Mutating a nanobody against a DUF3024 domain-containing protein

Target, a DUF3024 domain-containing protein from a Deltaproteobacteria bacterium: MAAGREGDELMADFTEAYVRRALEPRLRGHGTIEVQQSGPSGFTIIHHYTSEWNGRPVSLPIARLRPNGNMLRLYWKRANGRWAPYQSNGHGQFVDSLDSCLKEIDADRWRCFWG

Starting nanobody, numbered sequentially along its chain: QVQLQESGGGLVQAGGSLRLSCAASERNPSIIAMGWFRQGPGKEREFAAAISRDGGLTYYADSVKGRFTISRDNDKNTVYLQMNSLKPDDTAVYYCAAYAPLRFTVKKVEDAFSYWGQGTQVTVSS

Backbone model:
Amino acid sequence: MAAGREGDELMADFTEAYVRRALEPRLRGHGTIEVQQSGPSGFTIIHHYTSEWNGRPVSLPIARLRPNGNMLRLYWKRANGRWAPYQSNGHGQFVDSLDSCLKEIDADRWRCFWG
Amino acid sequence: QVQLQESGGGLVQAGGSLRLSCAASERNPSIIAMGWFRQGPGKEREFAAAISRDGGLTYYADSVKGRFTISRDNDKNTVYLQMNSLKPDDTAVYYCAAYAPLRFTVKKVEDAFSYWGQGTQVTVSS
Repeated sequence: MAAGREGDELMADFTEAYVRRALEPRLRGHGTIEVQQSGPSGFTIIHHYTSEWNGRPVSLPIARLRPNGNMLRLYWKRANGRWAPYQSNGHGQFVDSLDSCLKEIDADRWRCFWG
Repeated sequence: QVQLQESGGGLVQAGGSLRLSCAASERNPSIIAMGWFRQGPGKEREFAAAISRDGGLTYYADSVKGRFTISRDNDKNTVYLQMNSLKPDDTAVYYCAAYAPLRFTVKKVEDAFSYWGQGTQVTVSS
């Protein structure tokens, strides 16, 4: 029945809107945020923008979040193209609430997420 | 573990109004939304409304849009459903539910919600 597909779309739209509200203010109008499903319950955050250096469109995967218990494990994409666990203190994986993960992404204290 | 308790259900005449409340027993940082589902006699449970933790995002089923308003108070542990212009078809058990983004792919929207109240009966006469 169509209700199952509408349920997936509703939850995806809600999570994307939630993430966009947290992250798009730092963009100051330069591009948009998309949330793509990554596996059965994880998702990847993508920044779409036009490069100021060469004028071309860029779709930059900035973070990946995967369930770990009732919290989320945060990943970042290294320059070599590989996803790595985010480790803000140099130890262990960052596993926390969505809000905490979004705060880390927004602050980008180690220049991991935004390229 | 968070516990959800609904209140405010009852009997009301068609055209009338009710306000439902849902209190959460504790804050849970994984929860990013709370909402309401309902199950009428002989029907499957269906989504009615949801509101984000910060209150900035609201969603409504088409069947209630314009008549129901979901809100939350400033302590963030309680959500409300203001139900206006009630119809007999709104008769249902109303369930409070909470969403954490741990189940992203589901067949039914209700399967994404991890925490549920026990329900409160709303009966709309006439």

All structures and binding effects here are computed, and however plausible, none has been measured.

1. What does I32F do in CDR1, where the nanobody's Ile32 nestles against the target's Phe14, Tyr18 and Leu98? Prediction: The mutant comes out behind its parent, the starting design. It finds no reliable binding position, so its contacts are unknown, but a rigid ring may be too bulky for this hydrophobic niche.

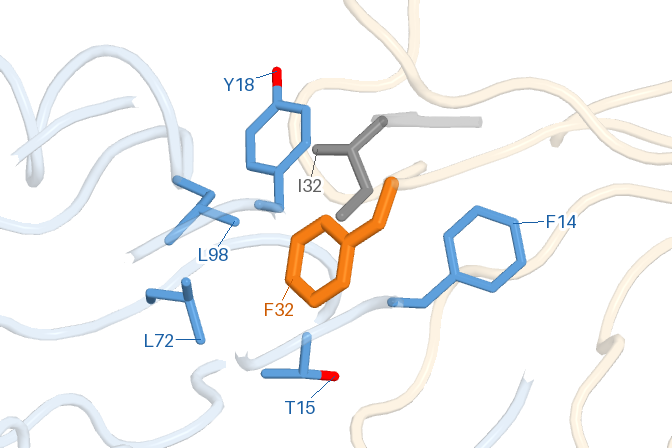
I32F beside target Phe14, Tyr18 and Leu98, with the old side chain gray, the new one orange and the target's residues blue. Throughout, dashed lines are the polar contacts of just the one model drawn; the text goes by what most predictions agree on, which may be fewer bonds.

2. Ser52 in CDR2 lies against the target's Phe14 and Tyr18. How does S52T fare? Prediction: Affinity is essentially unchanged, and the parent stays. Thr52 touches Tyr18 but not Phe14, and the binder's Val109 leaves target Gly7. An extra methyl group seems tolerated without adding anything.

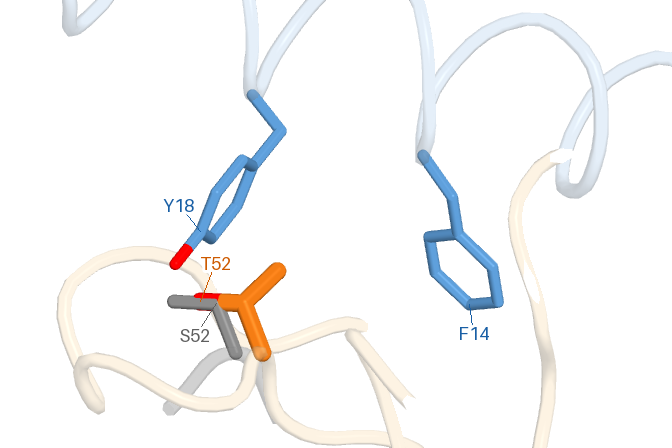
S52T with target Phe14 and Tyr18.

3. What follows from A33P, at a CDR1 alanine that rests on the target's Phe14? Prediction: The mutation is expected to hurt badly, and the docking becomes uncertain. Proline restricts the backbone and removes its amide hydrogen, which could distort the binder next to Phe14.

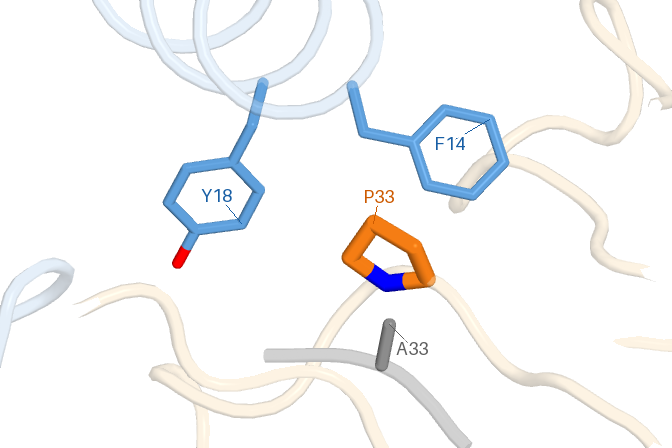
A33P near target Phe14 and Tyr18.

4. How does I32L treat the spot where the binder's Ile32 meets target Phe14, Tyr18 and Leu98? Prediction: Affinity falls, again with no dependable model of the complex. Leucine is the same size as isoleucine, so bulk alone cannot explain both mutants here. Isoleucine's branch close to the backbone may be what fits.

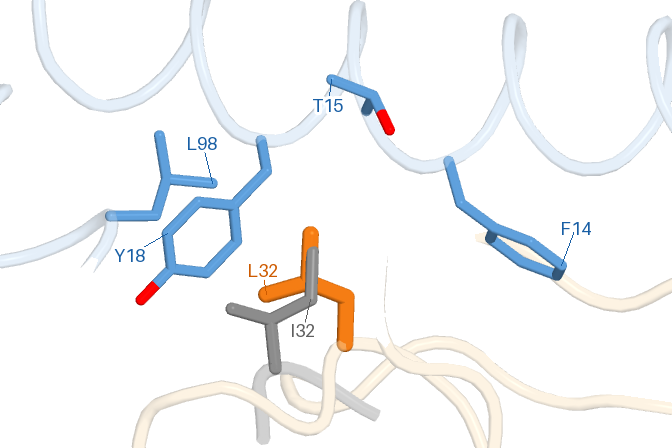
I32L among target Phe14, Thr15, Tyr18 and Leu98.

5. Ser30 in CDR1 hydrogen-bonds to the backbone of target Asn70, while Leu102 in CDR3 contacts Pro67 and Asn70. What comes of S30T/L102T? Prediction: The mutant finishes level with the parent and is not kept. Thr30 trades the hydrogen bond for contact with target Asn70 and Met71, and Thr102 holds only Pro67. Both mutations may be neutral, or their effects may cancel.

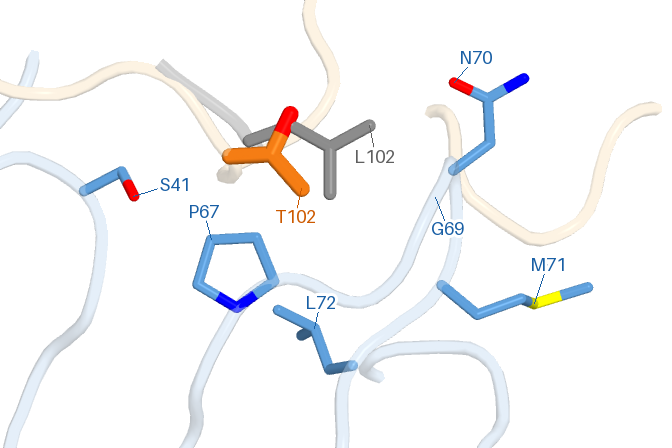
L102T near target Pro67, Asn70 and Met71.

6. What about S30V/V109S, which changes the serine bonded to target Asn70 and a CDR3 valine touching target Gly7 and Leu10? Prediction: The pair diminishes binding and leaves the nanobody's placement in doubt. Valine has no hydroxyl to offer Asn70, and serine is a poor partner for nonpolar Leu10. Either could be responsible.

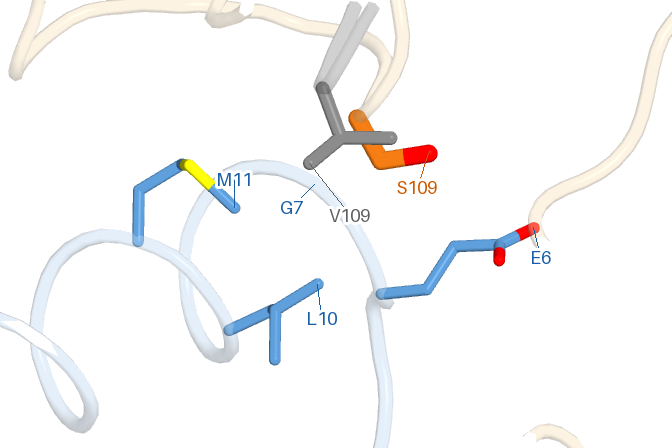
V109S beside target Gly7, Leu10 and Met11.

7. Ala100 in CDR3 makes no lasting contact with the target. What is the effect of A100L? Prediction: Affinity rises sharply, and this mutant becomes the parent. Leu100 reaches target Asn70, which also gains side contact from the binder's Ser30 and a hydrogen bond from its Tyr115. The longer side chain probably fills empty space and steadies the binder around this target loop.

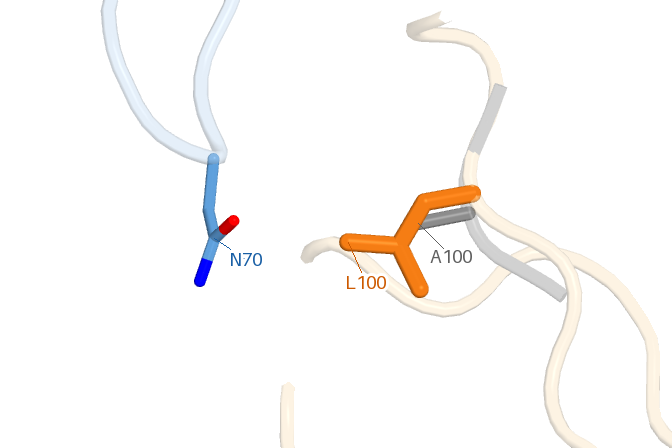
A100L with target Asn70.

8. Pro29 in CDR1 only grazes the target's Met71 and Ser97, and Phe113 in CDR3 leans on its Met11. Where does P29Q/F113H land? Prediction: It comes out far behind. The nanobody shifts, and Gln29 forms a backbone hydrogen bond with Asn70 while contacting Met71 and Ser97. His113 leaves Met11 and merely brushes target Pro40 and Ser41. Losing hydrophobic cover on Met11 or proline's stiffness may outweigh the new contacts.

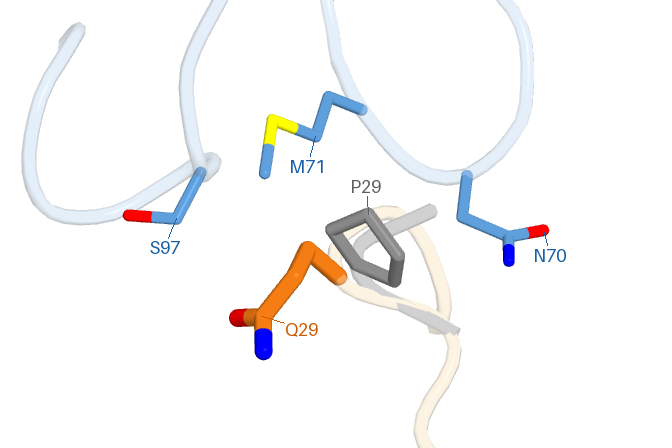
P29Q near target Asn70, Met71 and Ser97, with the old binder laid onto the new pose.

9. Asp54 in CDR2 forms a salt bridge with target Arg21. Tyr99 in CDR3 contacts target Met11 and Phe14 and hydrogen-bonds to Thr15. What does D54T/Y99F bring? Prediction: Affinity drops steeply. Thr54 hardly reaches Arg21, and Phe99 retains only Met11. The lost charge pair is a plausible cause, but this mutant cannot separate the two mutations.

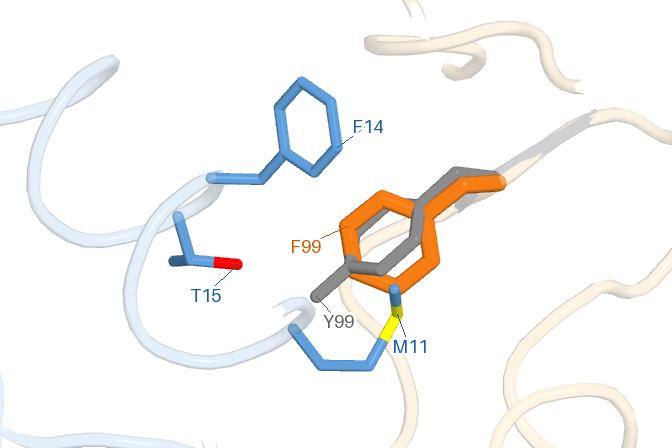
Y99F with target Met11, Phe14 and Thr15.

10. In the parent, Phe104 of CDR3 lies against target Thr15, Val35, Gln36, Gln37 and Phe43. How does F104L compare? Prediction: It comes out ahead and is carried forward alongside A100L. Leu104 contacts target Ala12, Thr15 and Phe43, and the binder's Thr105 gains a backbone hydrogen bond to Gln37, although Ile32 and Tyr99 lose touch with target Phe14. A smaller hydrophobic side chain may let the loop settle better between the target's helix and strands.

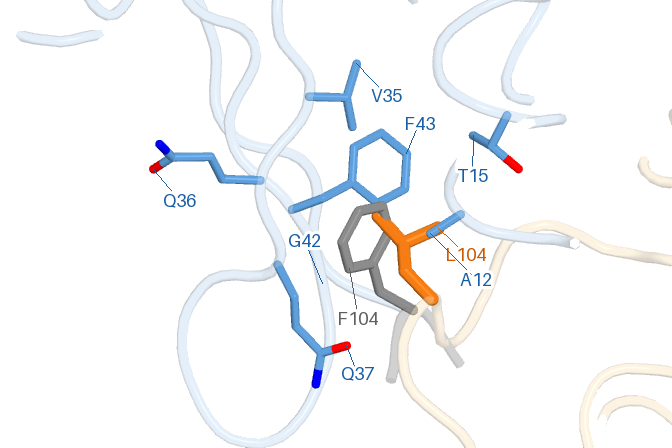
F104L among target Ala12, Thr15, Gln37 and Phe43.

11. The binder's Tyr99 now touches target Met11 and bonds to Thr15, while its Leu102 meets Pro67 and Asn70. What happens with Y99F/L102I? Prediction: The pair boosts binding, and both mutations join the parent. Phe99 keeps Met11, Ile102 keeps Pro67, and the binder's Leu104 leaves target Ala12. These reduced contacts do not explain the gain, and neither mutation can be credited alone. The tyrosine hydroxyl does appear dispensable, which points toward D54T as the trouble in mutant 9.

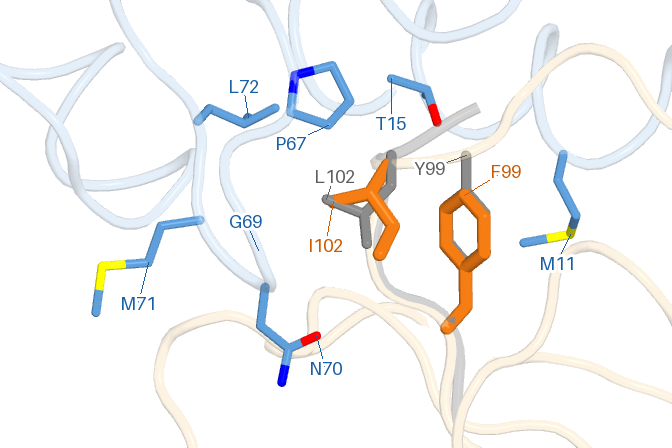
L102I and Y99F with target Met11, Thr15, Pro67 and Asn70.

12. Val106 in CDR3 just skims the target's Asp8. What does V106N change? Prediction: The mutation is expected to hurt. Asn106 is equally marginal against Asp8, and the binder's Ser30 gains contact with target Asn70, so the contacts offer no clear reason. Valine may help shape the loop.

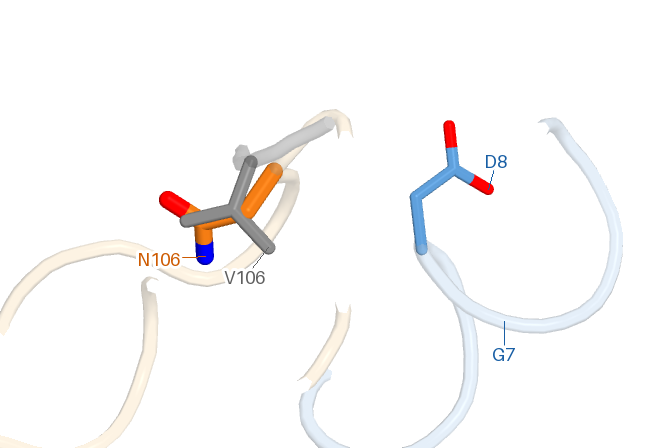
V106N beside target Gly7 and Asp8.

13. Arg53 in CDR2 makes a salt bridge with the target's Asp99. How does R53Y turn out? Prediction: Binding is greatly diminished. Tyr53 lies against target Tyr18 instead, and the nanobody moves, breaking Ser30's hydrogen bond to target Asn70 and Ile32's contact with Leu98. The charge pair probably fixes the binder's orientation in a way that aromatic contact cannot.

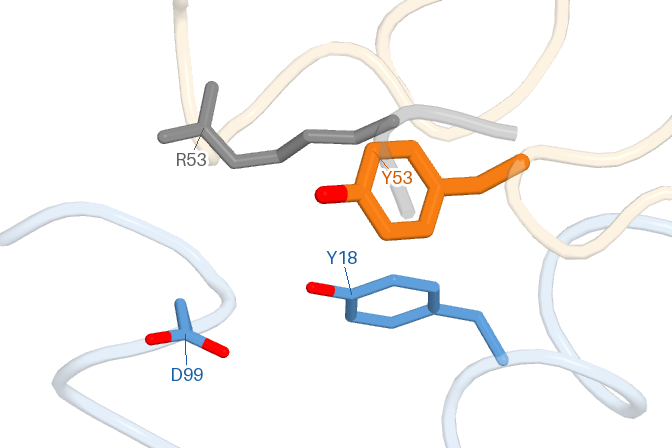
R53Y with target Tyr18 and Asp99.

14. What results from F99L/K107Y in CDR3, where Phe99 sits against target Met11 and Lys107 lightly touches Asp8? Prediction: The mutant trails the parent by a wide margin. Leu99 reaches Met11 and Phe14, and Tyr107 stays peripheral, but the binder's Phe113 loses Met11 and its Leu104 loses target Gln37. The ring at 99 may brace CDR3, or removing a positive charge near acidic Asp8 may be costly.

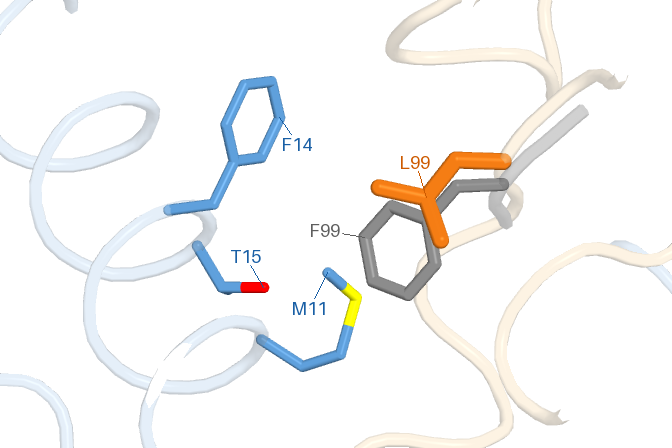
F99L with target Met11, Phe14 and Thr15.

15. How does D54Y affect the site where the binder's Asp54 pairs with target Arg21? Prediction: Affinity falls a long way. Tyr54 rests against target Tyr18 and Arg21 but has no charge for a salt bridge. The binder's Ser30, Ile32 and Ser52 also lose their hold on target Asn70, Leu98 and Tyr18, respectively. Together with mutant 9, this suggests that the negative charge matters.

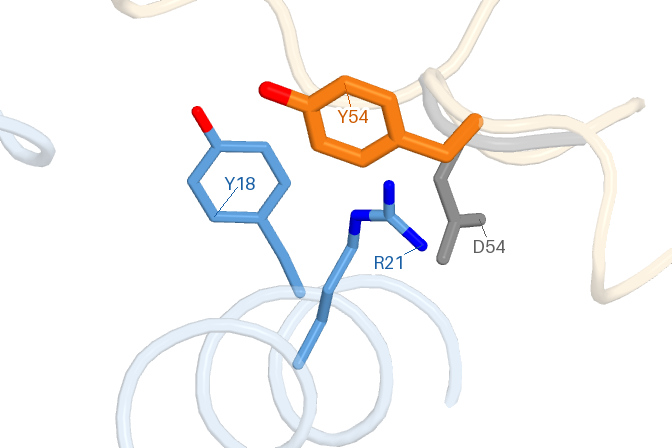
D54Y near target Tyr18 and Arg21, with the old binder laid onto the new pose.

16. What does F99G do to the binder, whose Phe99 covers target Met11? Prediction: A large loss of affinity is expected. Gly99 makes no stable contact, the binder's Leu100 and Tyr115 release target Asn70, and its Pro101 leaves Leu98. These wider losses suggest that the ring supports CDR3 as well as touching the target, while flexible glycine lets it slacken.

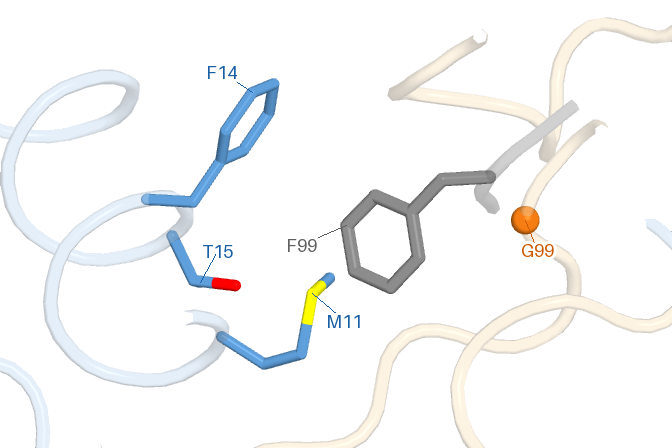
F99G with target Met11, Phe14 and Thr15.

17. What is the outcome of S52H, at the CDR2 serine next to target Phe14 and Tyr18? Prediction: The mutant comes out well behind. His52 contacts target Phe14, Ala17 and Tyr18 and hydrogen-bonds to the Phe14 backbone, but the binder's Leu57 loses both aromatic partners. Since threonine is tolerated here, the likely problem is a ring large enough to displace its neighbor.

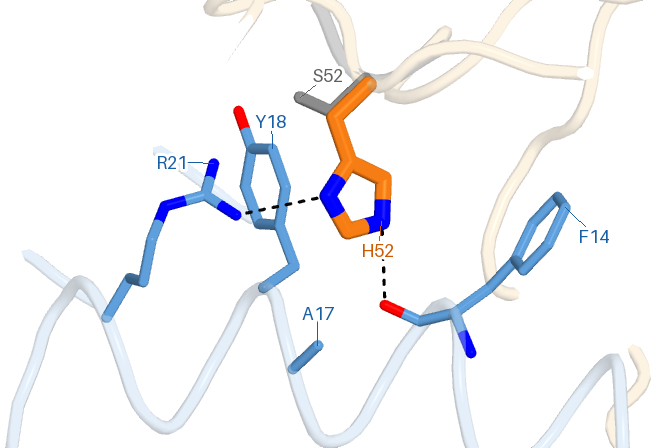
S52H among target Phe14, Ala17, Tyr18 and Arg21.

The best design overall is mutant 11, carrying Y99F/A100L/L102I/F104L, all in CDR3. It comes out far ahead of the starting nanobody in the prediction, with a confidently modelled interface.

Final sequence: QVQLQESGGGLVQAGGSLRLSCAASERNPSIIAMGWFRQGPGKEREFAAAISRDGGLTYYADSVKGRFTISRDNDKNTVYLQMNSLKPDDTAVYYCAAFLPIRLTVKKVEDAFSYWGQGTQVTVSS

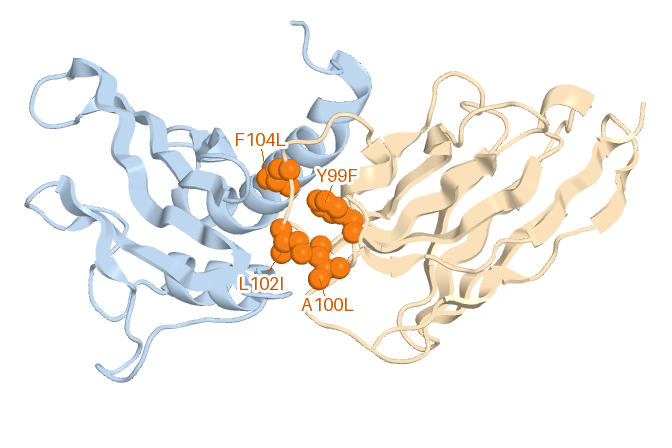
The final complex, with the target pale blue, the binder pale orange and the side chains that differ from the start as orange spheres.

Against this target, the predictions favor close-fitting, largely hydrophobic cover for the helix bearing Leu10, Met11, Phe14 and Tyr18. On the binder, that means isoleucine at 32, small residues at 33 and 52 that leave room for Leu57, and an aromatic ring at 99, with Val109 and Phe113 retained near target Met11. They also favor opposite charges in CDR2, with Arg53 facing target Asp99 and Asp54 facing target Arg21. In CDR3, leucine suits position 100, against target Asn70, and position 104, against target Thr15 and Phe43. Valine is preferred to asparagine at 106, while Ile102 is supported only in combination with Phe99.

The predictions argue against trading either salt bridge for an aromatic contact, putting a ring at binder position 32 or 52, or introducing proline at 33 or glycine at 99. A new contact appears worthwhile when it fills unused space without dislodging the residues that already hold the target.